# Side-chain preferences at a nanobody interface with ThiS

The target is the thiamine biosynthesis protein ThiS from Sedimenticola: MNIFVNDEETRIEPGQTLASLLADLTGGRPVAVAVNDTVIRQDEWPDYRLQEQDRVLVIAPVQGG

The starting binder is a nanobody (VHH) of 119 residues: QVQLVESGGGLVQAGGSLRLSCGASGTTLSNYYVGWYRQASGKQRELVASIDIYGSIKYADSVKGRFTISRDNAKNTVYLQMNSLKPEDTAVYYCKAATNLEGVLTLYWGQGTQVTVSS

Folding the sequences together gives this model.
């Protein structure tokens, strides 16, 4: 199934969780995440199942410029 | 409070150009992801162009070569230059800005600006 990660179309396994996606993308580095403009807290990531055409925004912390 | 204000929309003939502006008050956009989205009547909102906090730029395939996103940190503004406009570009255009400040994702939308391209 296809989703968007930071505006790039991305193919994922059907039923893949947000936690699994982010582990692959970030290597465990800290990020904040929104799905379809809703901020998803880190404790919700393991239970958040991605859907076709979800828009995932993954933002690393601001480092002062 | 942070506010985003889009401007520059209007009515233009096909083949024409418009420049949209997304200005911010209450914050500095240089630390933000900023995306331009559009929603035509009866359709879902779609990405047009975005620029991330590192300056990486993405475009929808339908606008590549015609639209250019840019950031002017001195004016605290992100622009969308739209050239070679087509009737299918008719939509309300929205800017979205997002940043991760100390682990907290902050996300804002503007109110939108109408772009109408006549054939």
């Amino acid at each position: 199934m296809n989703i968007f990660v930071n505006d790039e179309e991305t193919r994922i396994e059907p039923g893949q969780t947000l936690a699994s996606l982010l582990a692959d993308l970030t290597g465990g580095r800290p990020v904040a995440v929104a799905v379809n403009d809703t901020v998803i807290r880190q404790d919700e990531w393991p239970d958040y199942r991605l859907q076709e055409q979800d828009r995932v925004l993954v933002i690393a912390p601001v480092q002062g410029g | 409070q942070v506010q985003l204000v889009e401007s520059g929309g209007g009515l233009v003939q096909a083949g024409g150009s418009l420049r949209l502006s997304c200005g911010a008050s209450g914050t500095t956009l240089s630390n933000y992801y900023v995306g331009w989205y559009r929603q035509a009547s009866g359709k879902q909102r779609e990405l047009v162009a975005s620029i991330d906090i590192y300056g990486s730029i993405k475009y929808a395939d339908s606008v590549k070569g015609r639209f250019t996103i840019s950031r002017d940190n001195a004016k605290n503004t992100v622009y969308l230059q739209m050239n070679s406009l087509k009737p299918e570009d008719t939509a309300v255009y929205y800017c979205k800005a997002a940043t991760n400040l100390e682990g907290v994702l902050t996300l804002y939308w503007g109110q939108g600006t109408q772009v109408t391209v006549s054939s």

Residues are numbered sequentially along each chain, not by an antibody scheme. All structures and binding outcomes described here are computational predictions, and none comes from an assay.

## The site

The site combines a hydrophobic strand surface (A32, V33, A34, L57 and I59, with V39 alongside), the loop running from A60 to V62, and two loop aspartates, D7 and D37. In the starting model, the nanobody's CDR3 covers the hydrophobic surface with L105 and meets the I59–V62 stretch with N100, while N31 of CDR1 rests against the target's V62. The binder's Y33, L47, S50 and K58 gather around the target's D7, and its K96, L107 and W109 around D37.

Each step applies one or two edits to the baseline, the best design up to that point, and is judged against it.

## CDR1 and CDR2 near the target's D7 and L57

Step 1 introduces Y33R, and predicted affinity for the target falls sharply. In the baseline, this CDR1 tyrosine hydrogen-bonds to the target's D7 and packs against both D7 and L57. Arginine might seem a natural partner for an aspartate, but the variant cannot be placed on the target with confidence. A flexible, charged chain is probably a poor substitute for a ring that serves a polar and a hydrophobic neighbour at once.

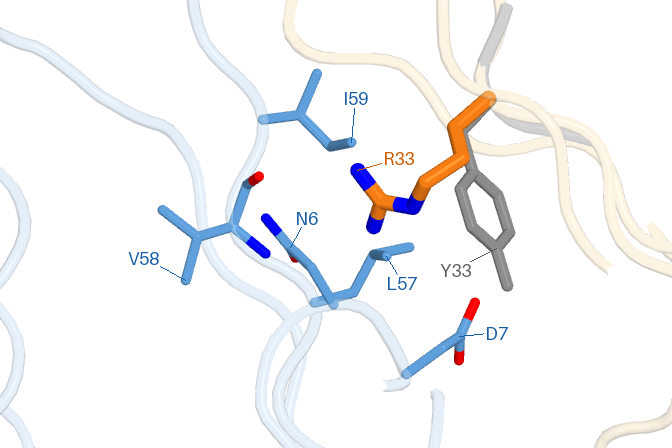
Y33R, laid onto the baseline pose near the target's N6, D7, L57 and I59, with the old side chain in gray, the new one in orange and target residues in blue. These views use one predicted model apiece and draw its polar contacts as dashes; the text counts only contacts that most of the models share.

In step 2, the effect of Y33V/I53N is to reduce predicted binding. Valine keeps some hydrophobic character at position 33 but lacks the reach and the hydroxyl of tyrosine. In CDR2, I53 only grazes the target's A60, and asparagine makes that position polar. No reliable pose emerges. Losing the tyrosine is a plausible cause, although the two edits cannot be separated.

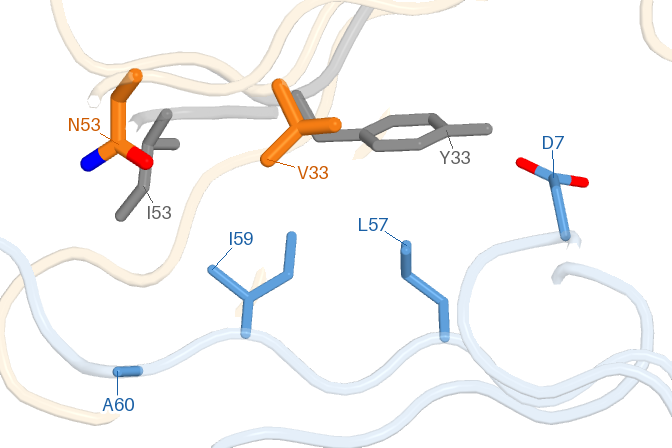
Y33V/I53N, shown with the target's D7, L57, I59 and A60.

## CDR3 along the target's I59–V62 stretch

For the L101Y variant of step 3, binding probably persists about unchanged. Neither the original leucine nor the tyrosine makes a steady contact with the target from this CDR3 position, which fits the neutral result. The edit is not retained, and the starting design remains the baseline.

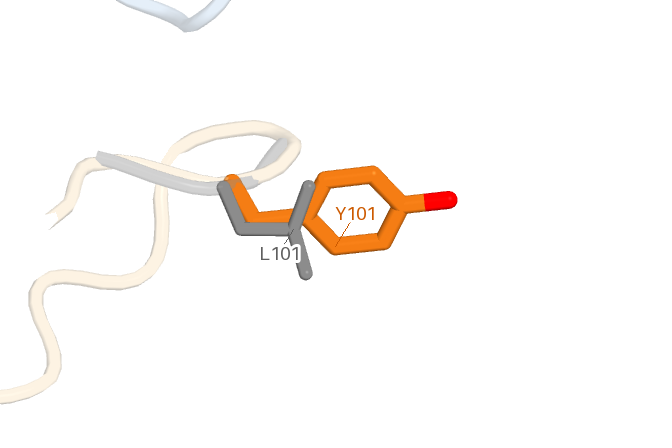
L101Y, with no target residue close enough to be drawn.

According to the calculations for step 4, N100R/L107F appears to compromise binding severely. The binder's N100 packs against the target's A32, I59, A60 and P61 and hydrogen-bonds to the backbone of I59, while its own backbone pairs with that of V62. Further along CDR3, L107 lies against the target's D37. Both positions receive larger side chains, and the modelled complex loses any well-defined arrangement. This step alone cannot apportion the damage.

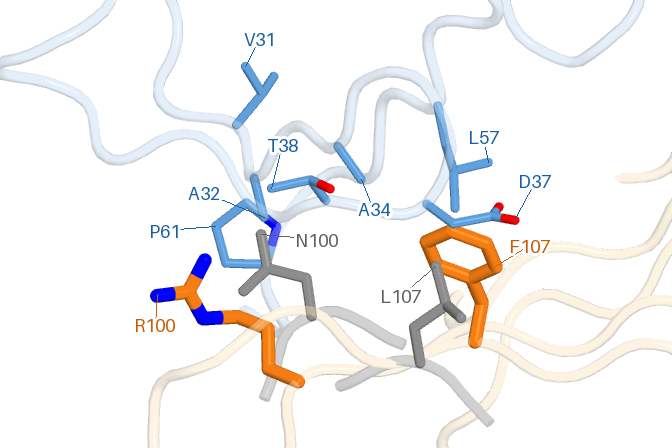
N100R/L107F, shown with target residues including A32, A34, D37, L57 and P61.

Carrying only N100R in step 5, the binder is again predicted to be far weaker than the baseline, with no dependable pose. The arginine is therefore sufficient for a large loss, and the effect of L107F stays unknown. Asparagine offers a short, neutral amide that can bond to the target's backbone amid nonpolar side chains. Arginine is probably too long for that space, and none of those side chains would balance its charge.

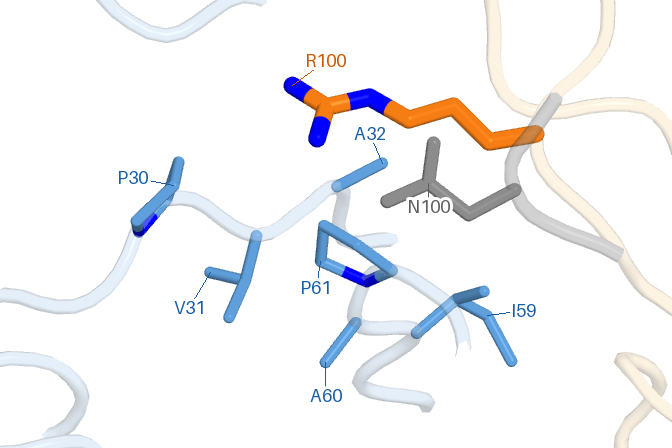
N100R, shown with the target's P30 to A32 and I59 to P61.

Step 6 tests L101Y/E102D, for which the computed verdict is improved binding. Neither binder position has a steady target contact beforehand. Afterwards Y101 packs against the target's V62, whereas D102 has no persistent partner. Since L101Y alone is neutral, the shorter acid at 102 may help the loop present the ring to V62. However, E102D is not tested by itself, so the gain belongs to the pair. Both edits enter the baseline.

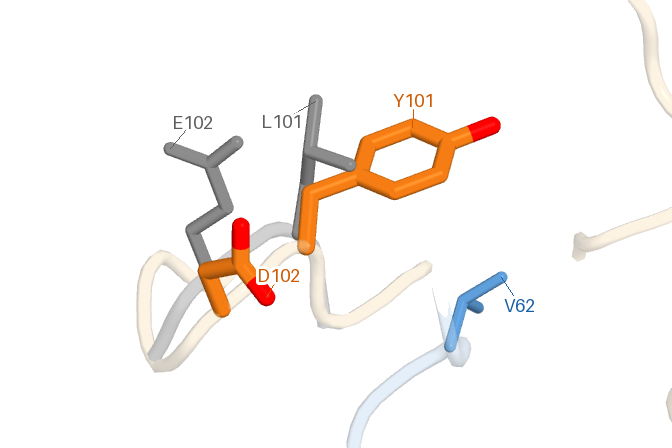
L101Y/E102D, shown with the target's V62.

## The target's strand surface and the edge at D37

After Y33W in step 7, predicted affinity is greatly reduced. Tryptophan preserves aromatic character where the binder's tyrosine meets the target's D7 and L57, yet the variant finds no convincing pose. The indole is bulkier and carries its hydrogen-bond donor in a different place. Together with the arginine and valine results, this suggests that the position depends on the particular shape and hydroxyl of tyrosine.

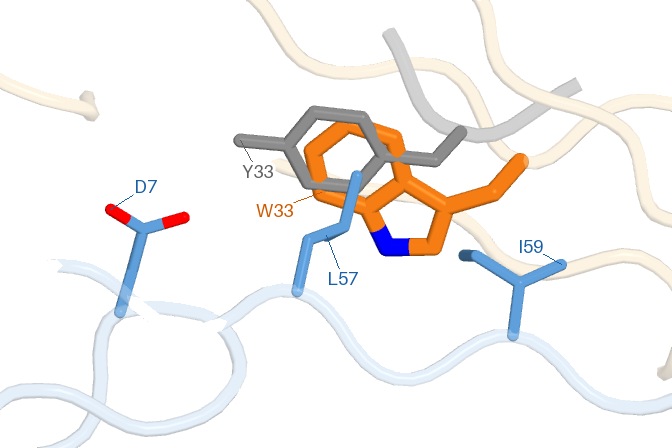
Y33W, shown with the target's D7, L57 and I59.

What N100D/L105I does in step 8 is weaken modelled binding drastically, leaving the placement of the binder uncertain. Both edits look conservative. Aspartate, however, lacks the amide donor with which N100 can bond to the backbone of the target's I59, and it brings a charge into nonpolar surroundings. Isoleucine branches closer to the backbone than leucine, which could disturb the fit of binder residue 105 against the target's A32, V33, A34, V39 and I59. Either edit, or both, may be responsible.

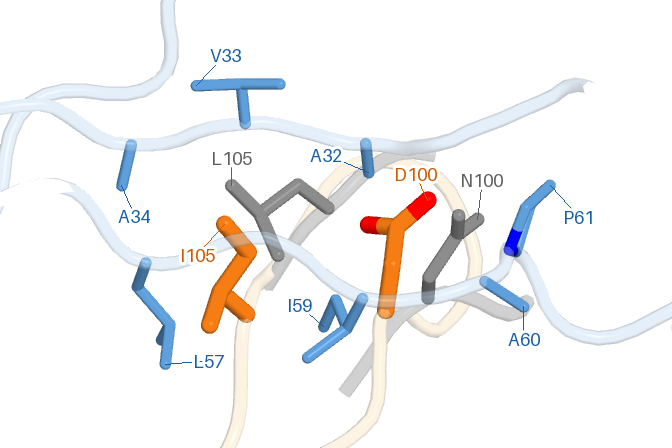
N100D/L105I, shown with the target's A32 to A34, L57 and I59 to P61.

With A98P/L107N in step 9, binding probably deteriorates a great deal. The binder's A98 only brushes the target's L57 and I59, but proline removes a backbone NH and could distort the start of CDR3. Asparagine at 107 replaces the leucine that packs against the target's D37 with a polar group. The variant has no trustworthy pose from which to distinguish these explanations.

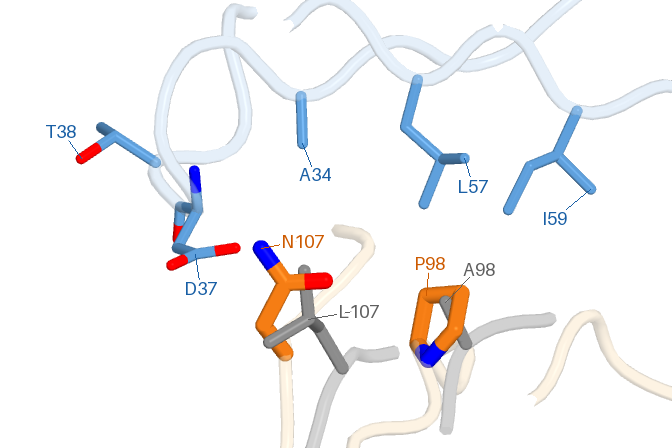
A98P/L107N, laid onto the baseline pose near the target's A34, D37, T38, L57 and I59.

In the model for step 10, L105G appears to undermine binding severely. Glycine removes the entire side chain that covers the target's A32, V33, A34, V39 and I59, and the binder no longer settles into a clear position. As a single edit, it is good evidence that position 105 matters, most likely by burying this hydrophobic patch. The added flexibility of glycine may also loosen CDR3.

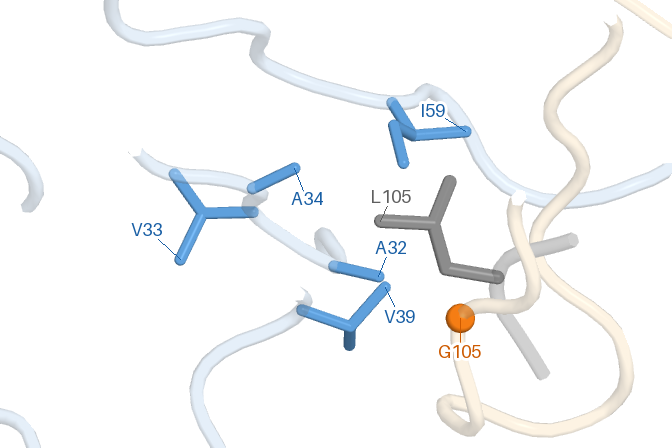
L105G, shown with the target's A32, V33, A34, V39 and I59.

Carrying T99W/L105Y in step 11, the binder is expected to bind much less well than the baseline. Its T99 makes only marginal contact with the target's I59 and V62, and tryptophan adds considerable bulk directly beside N100. Tyrosine at 105 brings a ring to the hydrophobic patch, along with a hydroxyl that may be costly to bury. With two edits and no confident placement, the step cannot show whether a ring as such is tolerated at 105.

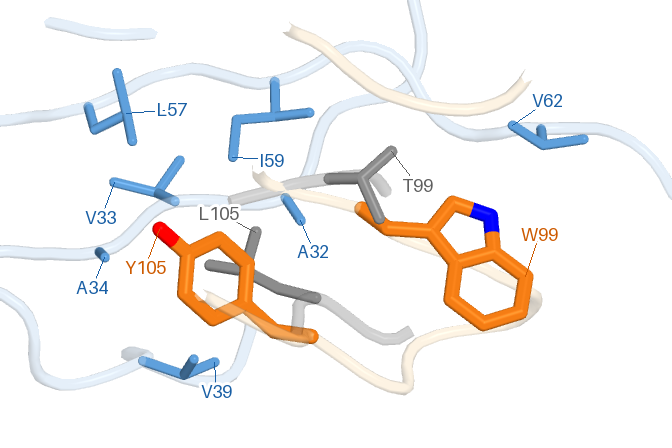
T99W/L105Y, shown with the target's A32 to A34, V39, L57, I59 and V62.

For Y33N/L107K in step 12, the prediction is greatly weakened binding. Asparagine can form hydrogen bonds, but it is probably too short to span the target's D7 and L57 as Y33 does. Lysine at 107 could in principle pair with the target's D37, although the binder's K96 already supplies a salt bridge there. No reliable pose supports such a pairing, and the accompanying loss of Y33 leaves the lysine's own effect unresolved.

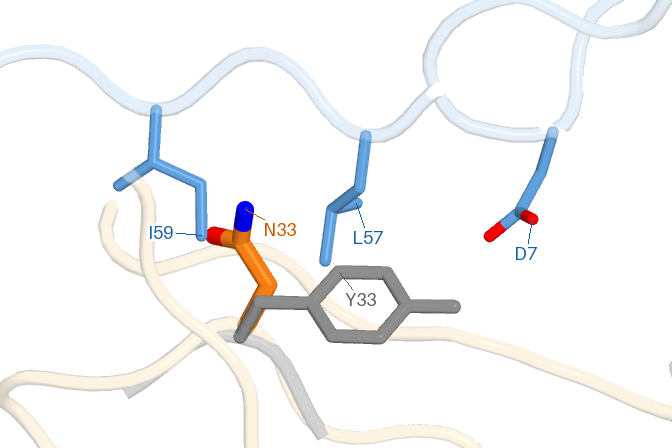
Y33N, laid onto the baseline pose near the target's D7, L57 and I59.

Following L105F in step 13, predicted affinity improves. Phenylalanine keeps all of the leucine's contacts, with the target's A32, V33, A34, V39 and I59, and extends to L57. A larger, wholly nonpolar side chain seems to cover the patch more completely. The contrast with step 11 could reflect either the tyrosine hydroxyl or T99W. L105F joins L101Y/E102D in the baseline.

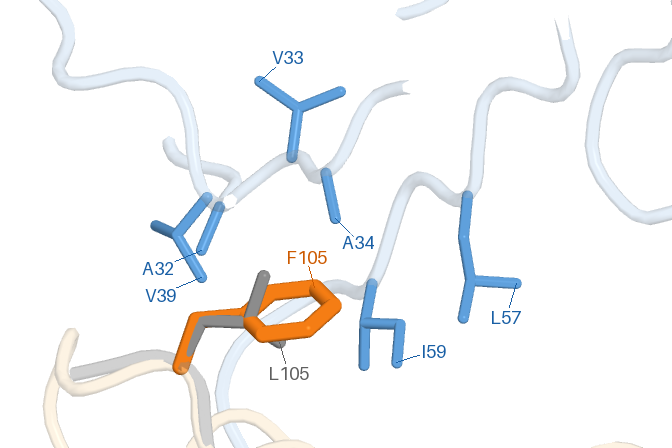
L105F, shown with the target's A32, V33, A34, V39, L57 and I59.

## The CDR3 tip and CDR2

In step 14, the effect of D102P is a large reduction in computed binding. Local contacts do not explain it, because aspartate and proline alike only skim the target's V62. The visible change lies three residues along the binder, where F105 loses its contact with the target's L57. Proline may constrain CDR3 in a way that shifts the ring, which would make position 102 important chiefly for the shape of the loop.

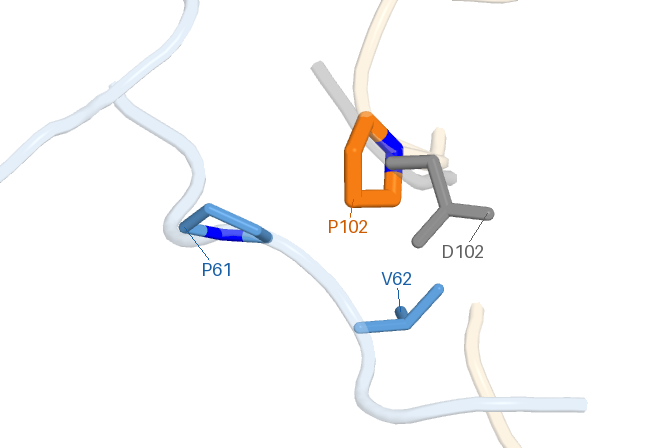
D102P, shown with the target's P61 and V62.

For the I53M/F105L variant of step 15, binding probably declines. Methionine in CDR2 packs against the target's I59, where isoleucine has only a glancing contact with A60. Meanwhile, the return to leucine at 105 gives up the contact with the target's L57. The result agrees with step 13, and any benefit from the methionine is too small to offset the reversal. The baseline keeps I53 and F105.

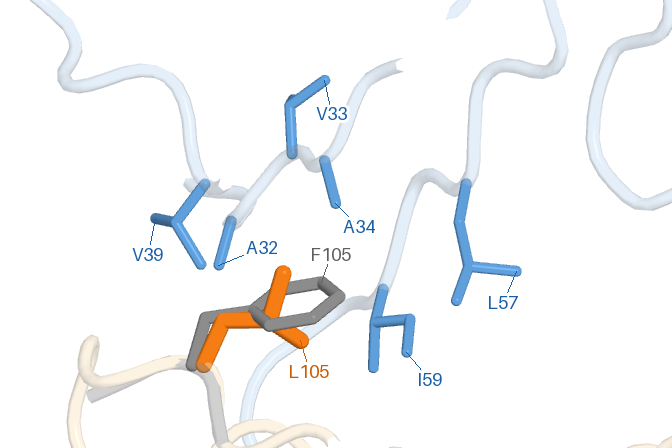
F105L, shown with the target's A32, V33, A34, V39, L57 and I59.

By the calculations for step 16, S50R appears to strengthen binding. The CDR2 serine makes a single hydrogen bond to the target's D7. Arginine gives this up but packs along D7, hydrogen-bonds to the backbone of N6 and forms a salt bridge with E8. The binder's Y33 also adjusts, trading its packing on D7 for packing on N6 and I59 and a hydrogen bond to the N6 backbone. A long, positive side chain plausibly suits this acidic loop, and here it is added with the tyrosine still in place. The edit is retained.

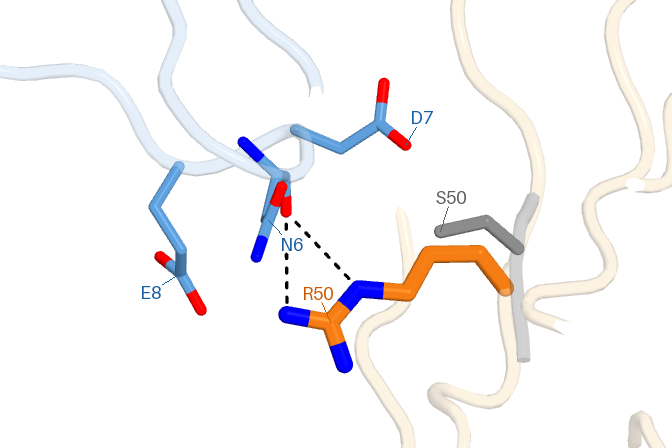
S50R, shown with the target's N6, D7 and E8.

## The assembled interface

The best design overall carries S50R/L101Y/E102D/L105F: QVQLVESGGGLVQAGGSLRLSCGASGTTLSNYYVGWYRQASGKQRELVARIDIYGSIKYADSVKGRFTISRDNAKNTVYLQMNSLKPEDTAVYYCKAATNYDGVFTLYWGQGTQVTVSS

It is predicted to bind far better than the starting design, although confidence in the modelled interface is only moderate. Beyond the contacts already described, the binder's Y37 hydrogen-bonds to the target's D7, its K58 forms a second salt bridge with E8, and its I53 packs against I59.

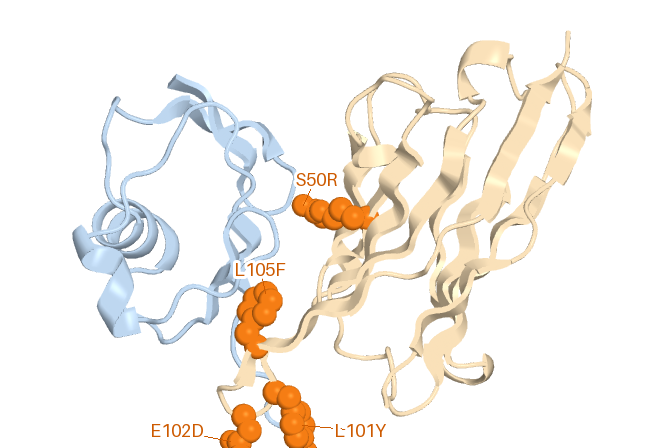
The whole final complex, with the target in pale blue, the binder in pale orange and the side chains that differ from the start as orange spheres.

## What the target asks of a binder

The predictions favor a large nonpolar side chain at binder position 105, covering the target's A32–A34, V39, L57 and I59, with phenylalanine preferred to leucine. They favor tyrosine at 33, linking D7 to the hydrophobic surface, and the small, neutral asparagine at 100, bonded to the backbone of the I59–V62 stretch. The target's N6–E8 loop is best met by arginine at 50, and the Y101/D102 pair helps near V62. Around the target's D37, the binder's K96, L107 and W109 persist throughout, though no step isolates their contributions.

The predictions argue against arginine or tryptophan at 33, arginine at 100, proline at 102 and glycine at 105. Every paired edit that replaces Y33, N100 or L107 also fares worse, with less certainty about the cause. Positive charge is thus favored where it can reach an acidic partner while the existing packing and backbone bonds stay largely intact.